# Designing a nanobody against a phycobilisome rod linker

The target is the PBS-linker domain of the phycocyanin-associated 32.1 kDa rod linker polypeptide from the Nostoc sp. phycobilisome.

Target sequence: AITTAASRLGTEPFSDAPKVELRPKASREEVESVIRAVYRHVLGNDYILASERLVSAESLLRDGNLTVREFVRSVAKSELYKKKFFYNSFQTRLIELNYKHLLGRAPYDESEVVYHLDLYQNKGYDAEIDSYIDSWEYQSNFGDNVVPYYRGFETQVGQKTAGFNRIFRLYRGYANSDR

Starting nanobody (VHH), numbered sequentially along the chain: EVQLVESGGGLVQPGGSLRLSCAASGRTFSRKGMAWYRQAPGKGRELVAGILDDGNTKYADSVKGRFTISRDNAKNTLYLQMNSLRPEDTAVYYCVAAPGTIDIKLLPRDVAGTYWGQGTLVTVSS

The two are predicted to dock like this:
Amino acid sequence: AITTAASRLGTEPFSDAPKVELRPKASREEVESVIRAVYRHVLGNDYILASERLVSAESLLRDGNLTVREFVRSVAKSELYKKKFFYNSFQTRLIELNYKHLLGRAPYDESEVVYHLDLYQNKGYDAEIDSYIDSWEYQSNFGDNVVPYYRGFETQVGQKTAGFNRIFRLYRGYANSDR
Amino acid sequence: EVQLVESGGGLVQPGGSLRLSCAASGRTFSRKGMAWYRQAPGKGRELVAGILDDGNTKYADSVKGRFTISRDNAKNTLYLQMNSLRPEDTAVYYCVAAPGTIDIKLLPRDVAGTYWGQGTLVTVSS
């Protein structure tokens, strides 16, 4: 990362920032930090109205009766997430956002999008959300208690296929609407 | 379109070794999750090993410590090194590329864009 000067495009993501993780016996402050990080990452902004918060899921997380993975699932299945990303968007755009929010990367090519379109058409919204969170990729990178994060852009340099990859290489600049 | 071609199967004695290869054609290999599945006669297909784009691997309990999955992105090739082979390892081995997410329990087989090779037979017999 370019740490000494502000980058207009952020050619390197801030991949060296500490991961946000819910640890055993986390303090109240630590749990609140996790909750904010999930909302920020999955919903795409720091701002959330009190009426929009998932109070029951937050309480379960604070009580140790819900993992971060399950809290992320609750957010992605919430009416707030659907209103922001599902009801007013083409399904292909939602899939792009689901990859970003739930796996920390863009789809690598059109075949990933087609796969998830077919999954949505055959099994519905909830199954399509579950496909990211129940994936081996999610488990390997975030486990049960790491808040999803953007995993970097190194993989896009060698890819010349899907036409939308160019948009995803610069998605911090192209995804202004979700922040 | 992706085509997957397995090779390296054959007859081997118990305790022996084989190395399976899967050559991928197309542009999707280097950043896709890939896996080896196997199917013994009269049985369902089961996961043997998988590898993600970041190098993370997963193995079935029955092969842990004996099998090693690897990939060579420059050659578009997936490998399975099989050591200490047992008669119960006898199966047709399939190379699989999942263009979307891979379920931690199962690879969805009937979703568009999932690619399977034709298989290579491994027989472990004295």

Every structure and every effect on binding described here is a computed prediction, not a measurement.

## Contacts across the three binding loops

Judge the binder's G100N variant: does predicted binding to the target drop?

Yes, it drops. G100 sits in CDR3 and only grazes the target's Y99, E112, Y115 and H116. With asparagine there, no reliable bound arrangement emerges. Glycine takes little room and allows unusual backbone angles, and this version of the loop may depend on one of those properties. The starting design remains the incumbent, the best design so far.

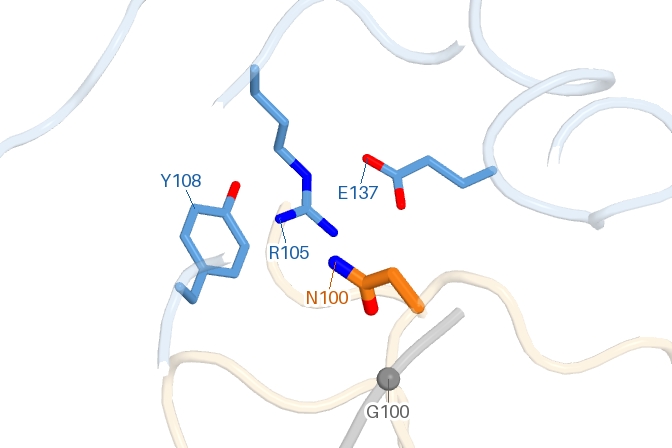
G100N, with the old binder laid onto the new pose, showing the old side chain in gray, the new one in orange and the target's R105, Y108 and E137 in blue. Each close-up shows one of several predicted models, with close polar atoms joined by dashes; the text counts only contacts that most of the models share.

How does K32R alter the way the binder recognises the target?

Predicted recognition worsens. K32, in CDR1, forms a salt bridge with the target's D109 and a hydrogen bond to its S111, whereas the arginine variant cannot be placed with confidence. Arginine keeps the positive charge but ends in a broader, flat group, which suggests that shape matters here as well as charge. Lysine stays.

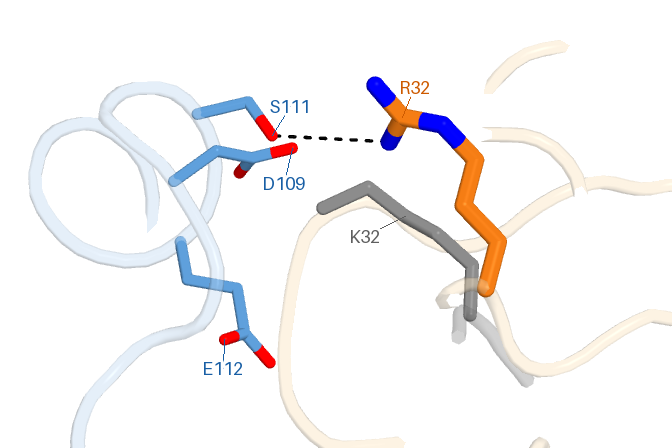
K32R beside the target's D109, S111 and E112.

Could L52N give the binder a tighter hold on the target?

No, a looser hold is predicted, and the change is dropped. L52, in CDR2, rests against the target's helical residues W136 and E137. The variant's pose is uncertain, but a polar amide is probably a poor substitute for leucine against a tryptophan ring.

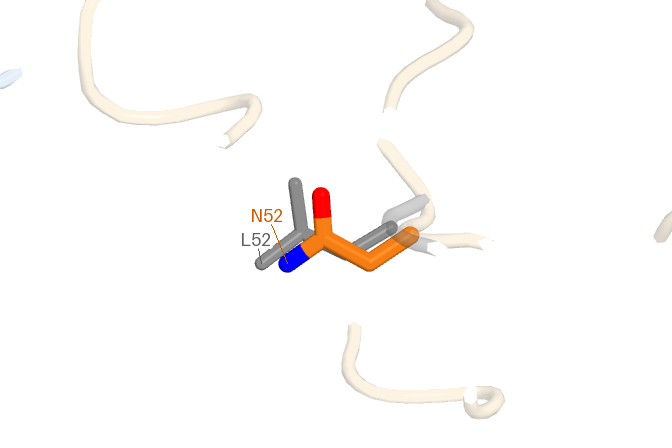
L52N, with the old binder laid onto the new pose and no target residue near enough to draw.

Judge the N56V variant: does modelled binding drop?

Yes, it drops, so asparagine stays. N56, in CDR2, both touches the target's S140 and hydrogen-bonds to it. Valine's side chain cannot make that bond, which may explain the loss, although the variant yields no dependable pose in which to check.

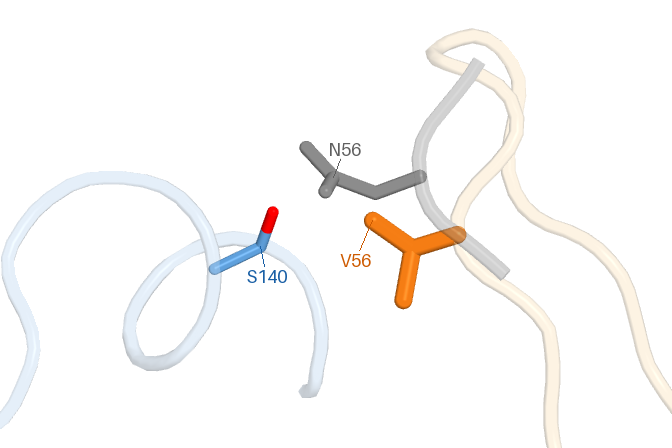
N56V beside the target's S140.

## CDR3 and the helix around the target's Y115

How does V111D alter the binder's recognition of the target?

Predicted recognition is about the same. V111 lies against the target's Y115, while the new aspartate hydrogen-bonds to that tyrosine and forms a salt bridge with the target's K123. Elsewhere, the binder's R31 leaves the target's Y108 for contact with T161 and a salt bridge with D109, and the binder's N56 loses its hydrogen bond to the target's S140. The gains and losses appear to cancel, and the incumbent keeps valine.

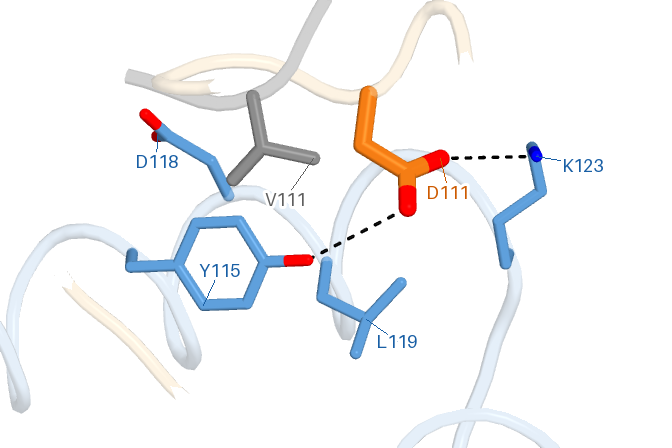
V111D with the target's Y115, D118, L119 and K123.

Could A112P tighten the binder's hold?

No, the computed hold is looser. A112, in CDR3, makes only glancing contact with the target's Y115, yet the proline variant has no convincing placement. Proline restricts the backbone and removes an amide hydrogen, so the cost may lie in loop shape. Alanine is retained.

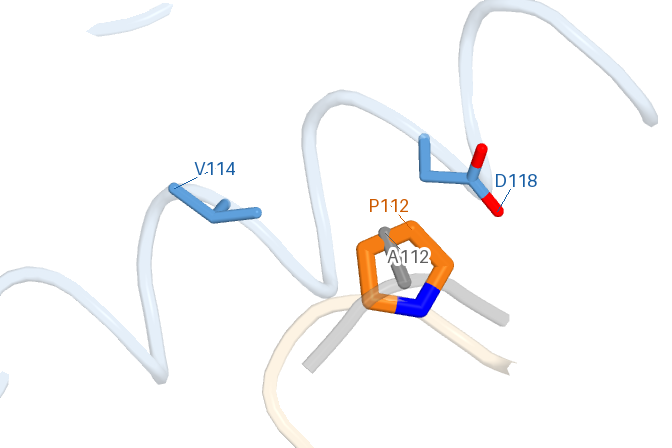
A112P near the target's V114 and D118.

Judge the G100L variant: is binding expected to drop?

Yes, it is. Glycine's light contacts with the target's Y99, E112, Y115 and H116 give way to an unsettled pose. A polar and a nonpolar replacement have now both fared worse, suggesting that CDR3, as it sits in the starting design, has little room for either. The incumbent stands.

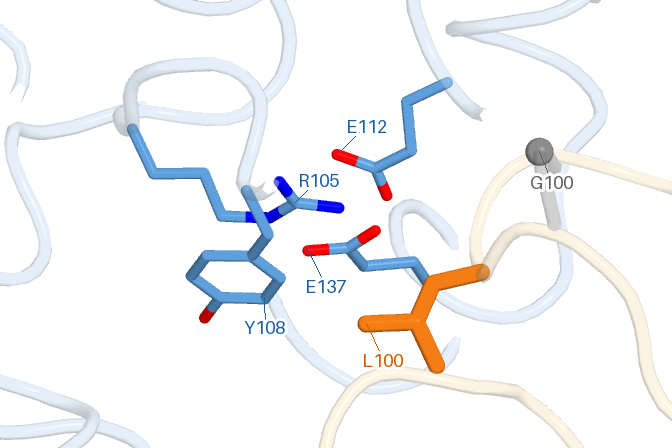
G100L, with the old binder laid onto the new pose, among the target's R105, Y108, E112 and E137.

## CDR1 and the loop carrying the target's Y108 and D109

How does R31G alter the way the binder recognises the target?

Recognition worsens in the prediction, and arginine stays. R31 leans on the target's Y108, a pairing that suits arginine's long chain and flat tip. Glycine removes that surface and makes the backbone more flexible. Either effect could explain why the variant finds no well-defined position.

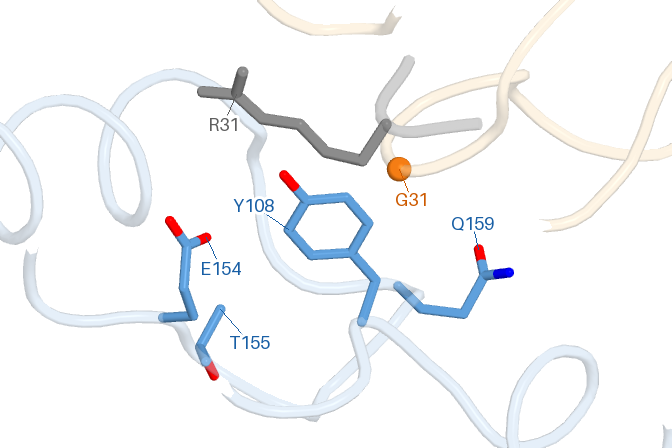
R31G with the target's Y108, E154, T155 and Q159.

Could K32Y give the binder a firmer grip?

No, the predicted grip is weaker, so the change is discarded. Lysine bonds with the target's D109 and S111, while the tyrosine variant has no trustworthy pose. Tyrosine can donate a hydrogen bond, but it is bulky and uncharged, and the lost salt bridge is a likely part of the cost.

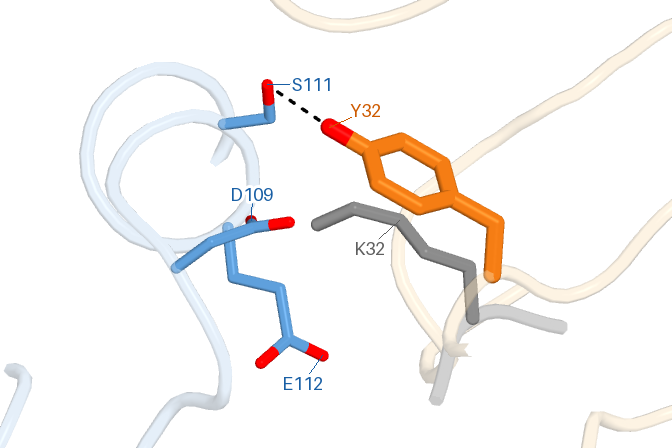
K32Y beside the target's D109, S111 and E112.

## CDR3 between the target's Y115 and W136

Judge the I102A variant: does predicted binding drop?

No, it climbs slightly, and this variant becomes the incumbent. I102 makes a backbone-to-backbone hydrogen bond with the target's W136, whereas A102 settles against the target's Y115. The binder's P99 and T114 gain contacts with the target's E112 and Y115, respectively. In exchange, the binder's T101 loses its hydrogen bond to the backbone of the target's S131, and its I104 loses a backbone bond with the target's D134 and contact with Q139. The smaller side chain seems to let CDR3 shift toward the target's Y115 helix.

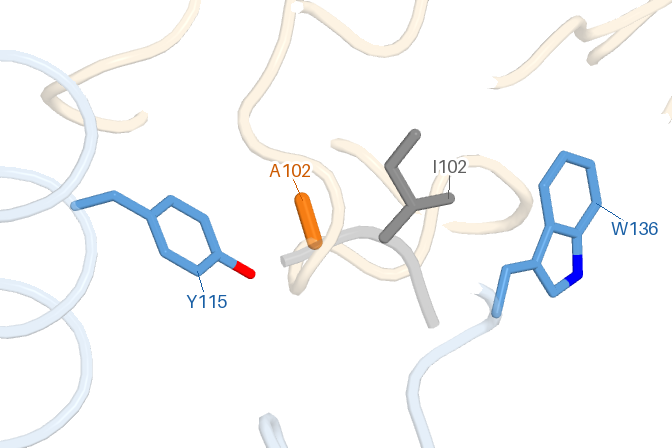
I102A with the target's Y115 and W136.

## The CDR1 and CDR2 surfaces

How does K32M alter recognition when added to I102A?

Modelled recognition worsens. Methionine merely brushes the target's S111, giving up lysine's hydrogen bond there and its salt bridge with D109. The binder's R27 gains a salt bridge with the target's E110, and its R31 gains hydrogen bonds to the target's T161 and Y108 backbone, but these do not compensate. Methionine resembles an uncharged lysine in shape, so this step points to the value of the charged tip. Lysine stays.

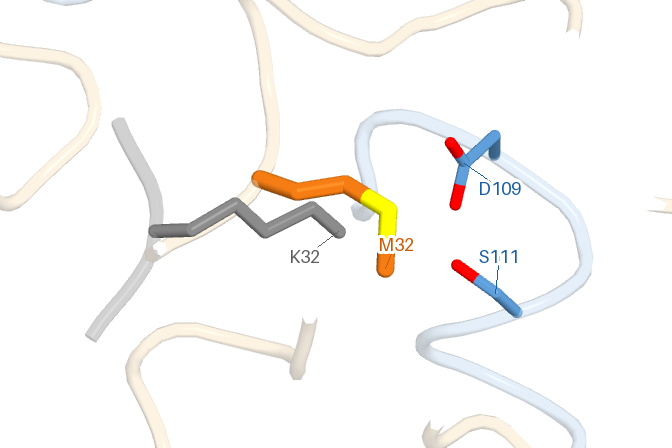
K32M beside the target's D109 and S111.

Could K32R give a tighter hold now that the binder carries A102?

No, the predicted hold is far looser, and the incumbent is unchanged. Once again, lysine's bonds to the target's D109 and S111 give way to an unreliable pose. Arginine has now lost in two backgrounds, strengthening the inference that this site suits lysine's compact ammonium group.

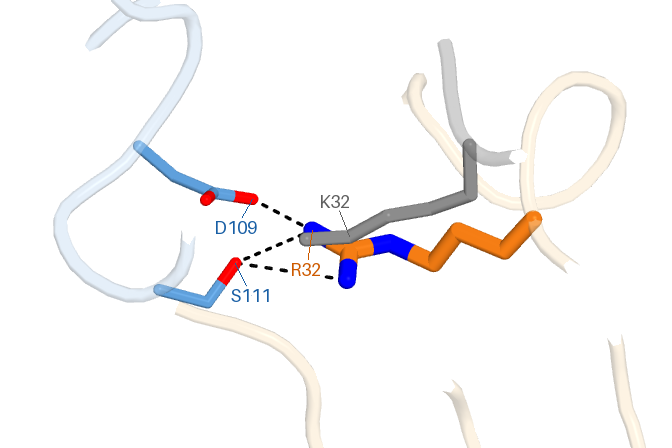
K32R with the target's D109 and S111.

Judge the D53Y variant: does computed binding drop?

No, it holds about steady. In the incumbent, D53 of CDR2 hardly reaches the target's Y108. Tyrosine lies against the target's Y108 and E137 and hydrogen-bonds to both, as well as to R151. The binder's R27 also meets the target's G158 and Q159, and its S30 bonds to the backbone of the target's V157, while its T28 loses a hydrogen bond to the target's D109. The contacts do not explain why this richer interface brings no clear gain. Aspartate is kept.

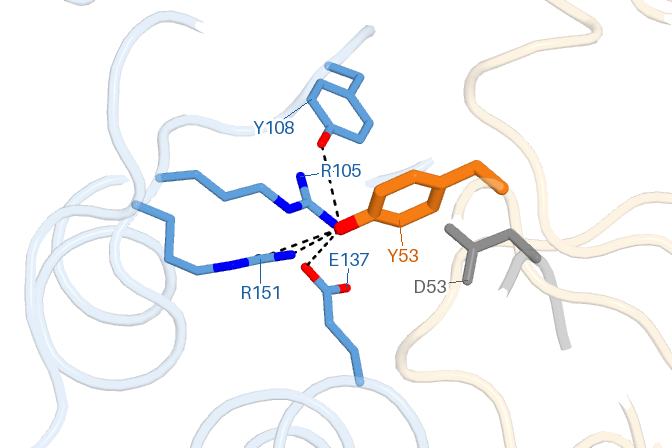
D53Y among the target's R105, Y108, E137 and R151.

How does R31L alter the way the binder recognises the target?

Predicted recognition becomes much worse. In the incumbent, R31 rests on the target's Y108 and hydrogen-bonds to its Q159, but the leucine variant cannot be positioned reliably. Together with R31G, this suggests that nonpolar bulk is not enough and that arginine's reach and polar tip matter. The change is dropped.

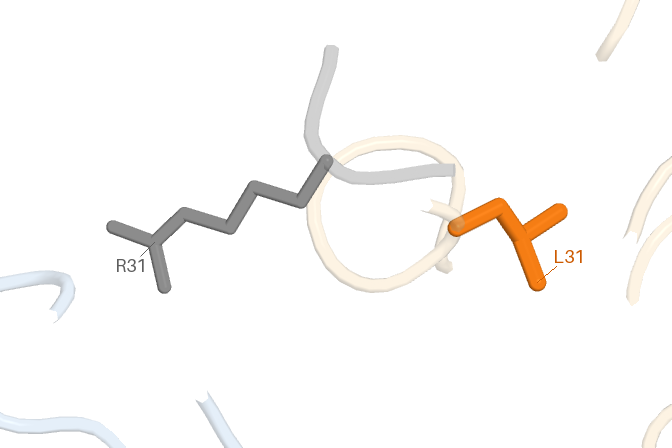
R31L, with the old binder laid onto the new pose and no target residue within drawing range.

Could I51W give the binder a tighter hold?

No, a far looser hold is expected, and isoleucine stays. I51, at the base of CDR2, scarcely meets the target's W136, and the tryptophan variant has no credible pose. This position usually points into a nanobody's core, so a large ring may distort the loop's support, though the contacts alone cannot show that.

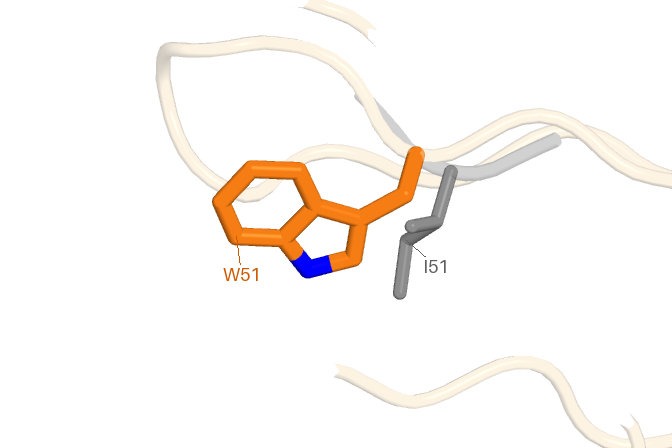
I51W, with no target residue close enough to appear.

## Around the target's W136 and E137

Judge G100N again, now alongside I102A: does predicted binding drop?

No, it climbs, and the double variant becomes the incumbent. Here G100 skims the target's E112, S135, W136 and E137. Asparagine keeps those faint contacts and adds another with the target's R105, too little to explain the gain. The same change fares worse in the starting design, and only I102A separates the two backgrounds. A plausible reading is that the shifted CDR3 now has room for asparagine.

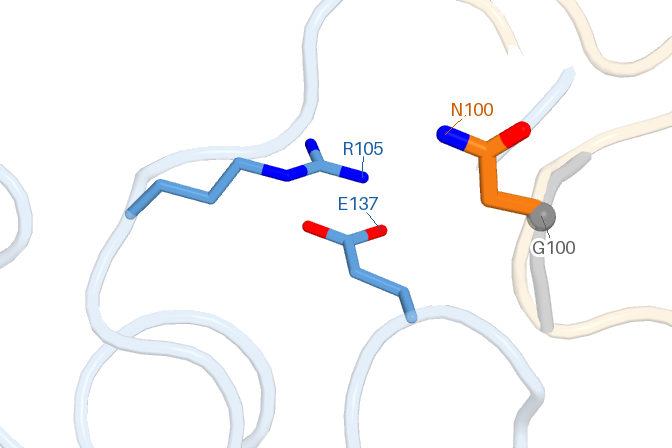
G100N near the target's R105 and E137.

How does K58I alter the binder's recognition of the target?

Predicted recognition improves, and the change is carried forward. Both lysine and isoleucine at this CDR2 position lie against the target's W136, and after the change the binder's N56 touches that residue too. Isoleucine probably suits the ring by offering a branched, nonpolar surface with no charge to keep solvated.

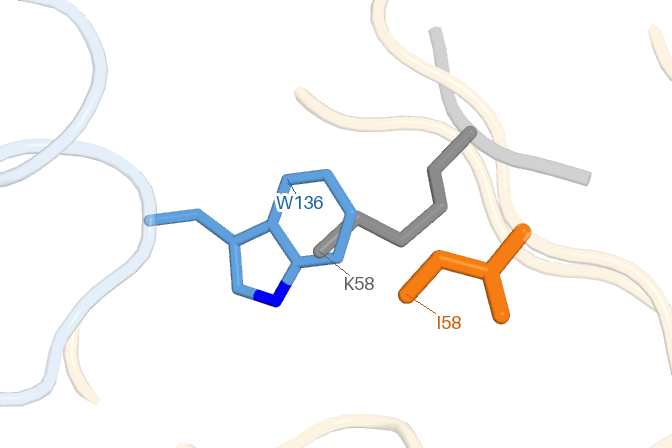
K58I beside the target's W136.

## The whole interface

The best design combines G100N, I102A and K58I. Its predicted binding is far better than that of the starting design, although confidence in the modelled interface is moderate.

Final sequence: EVQLVESGGGLVQPGGSLRLSCAASGRTFSRKGMAWYRQAPGKGRELVAGILDDGNTIYADSVKGRFTISRDNAKNTLYLQMNSLRPEDTAVYYCVAAPNTADIKLLPRDVAGTYWGQGTLVTVSS

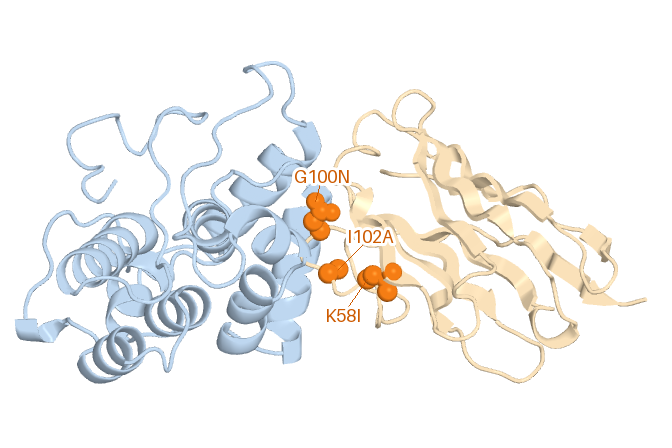
The whole final complex, with the target in pale blue, the binder in pale orange and the side chains that differ from the start as orange spheres.

At the target's Y108, D109 and S111, the predictions favor two particular basic residues in CDR1. K32 supplies the salt bridge and hydrogen bond, and arginine, methionine and tyrosine all fall short there. R31 covers the target's Y108, and neither glycine nor leucine replaces it.

Around the target's W136, they favor nonpolar side chains at binder positions 52 and 58, with asparagine preferred over valine at 56. The binder's D54 provides a polar edge by hydrogen-bonding to the target's S140.

In CDR3, they favor a small residue at 102, with asparagine at 100 helping only once that alanine is present. The binder's P99, A102, V111 and T114 gather around the target's Y115. In the final model, its N100 lies against the target's E137, and its T101 nestles among the target's Y99, H116, Y132 and S135, hydrogen-bonding to the histidine.

The predictions argue against tryptophan at binder position 51, asparagine at 52, proline at 112, and leucine or asparagine at 100 in the original loop. They also give no reason to pursue extra polar contacts for their own sake, since V111D and D53Y both create new bonds and leave predicted binding about where it stands.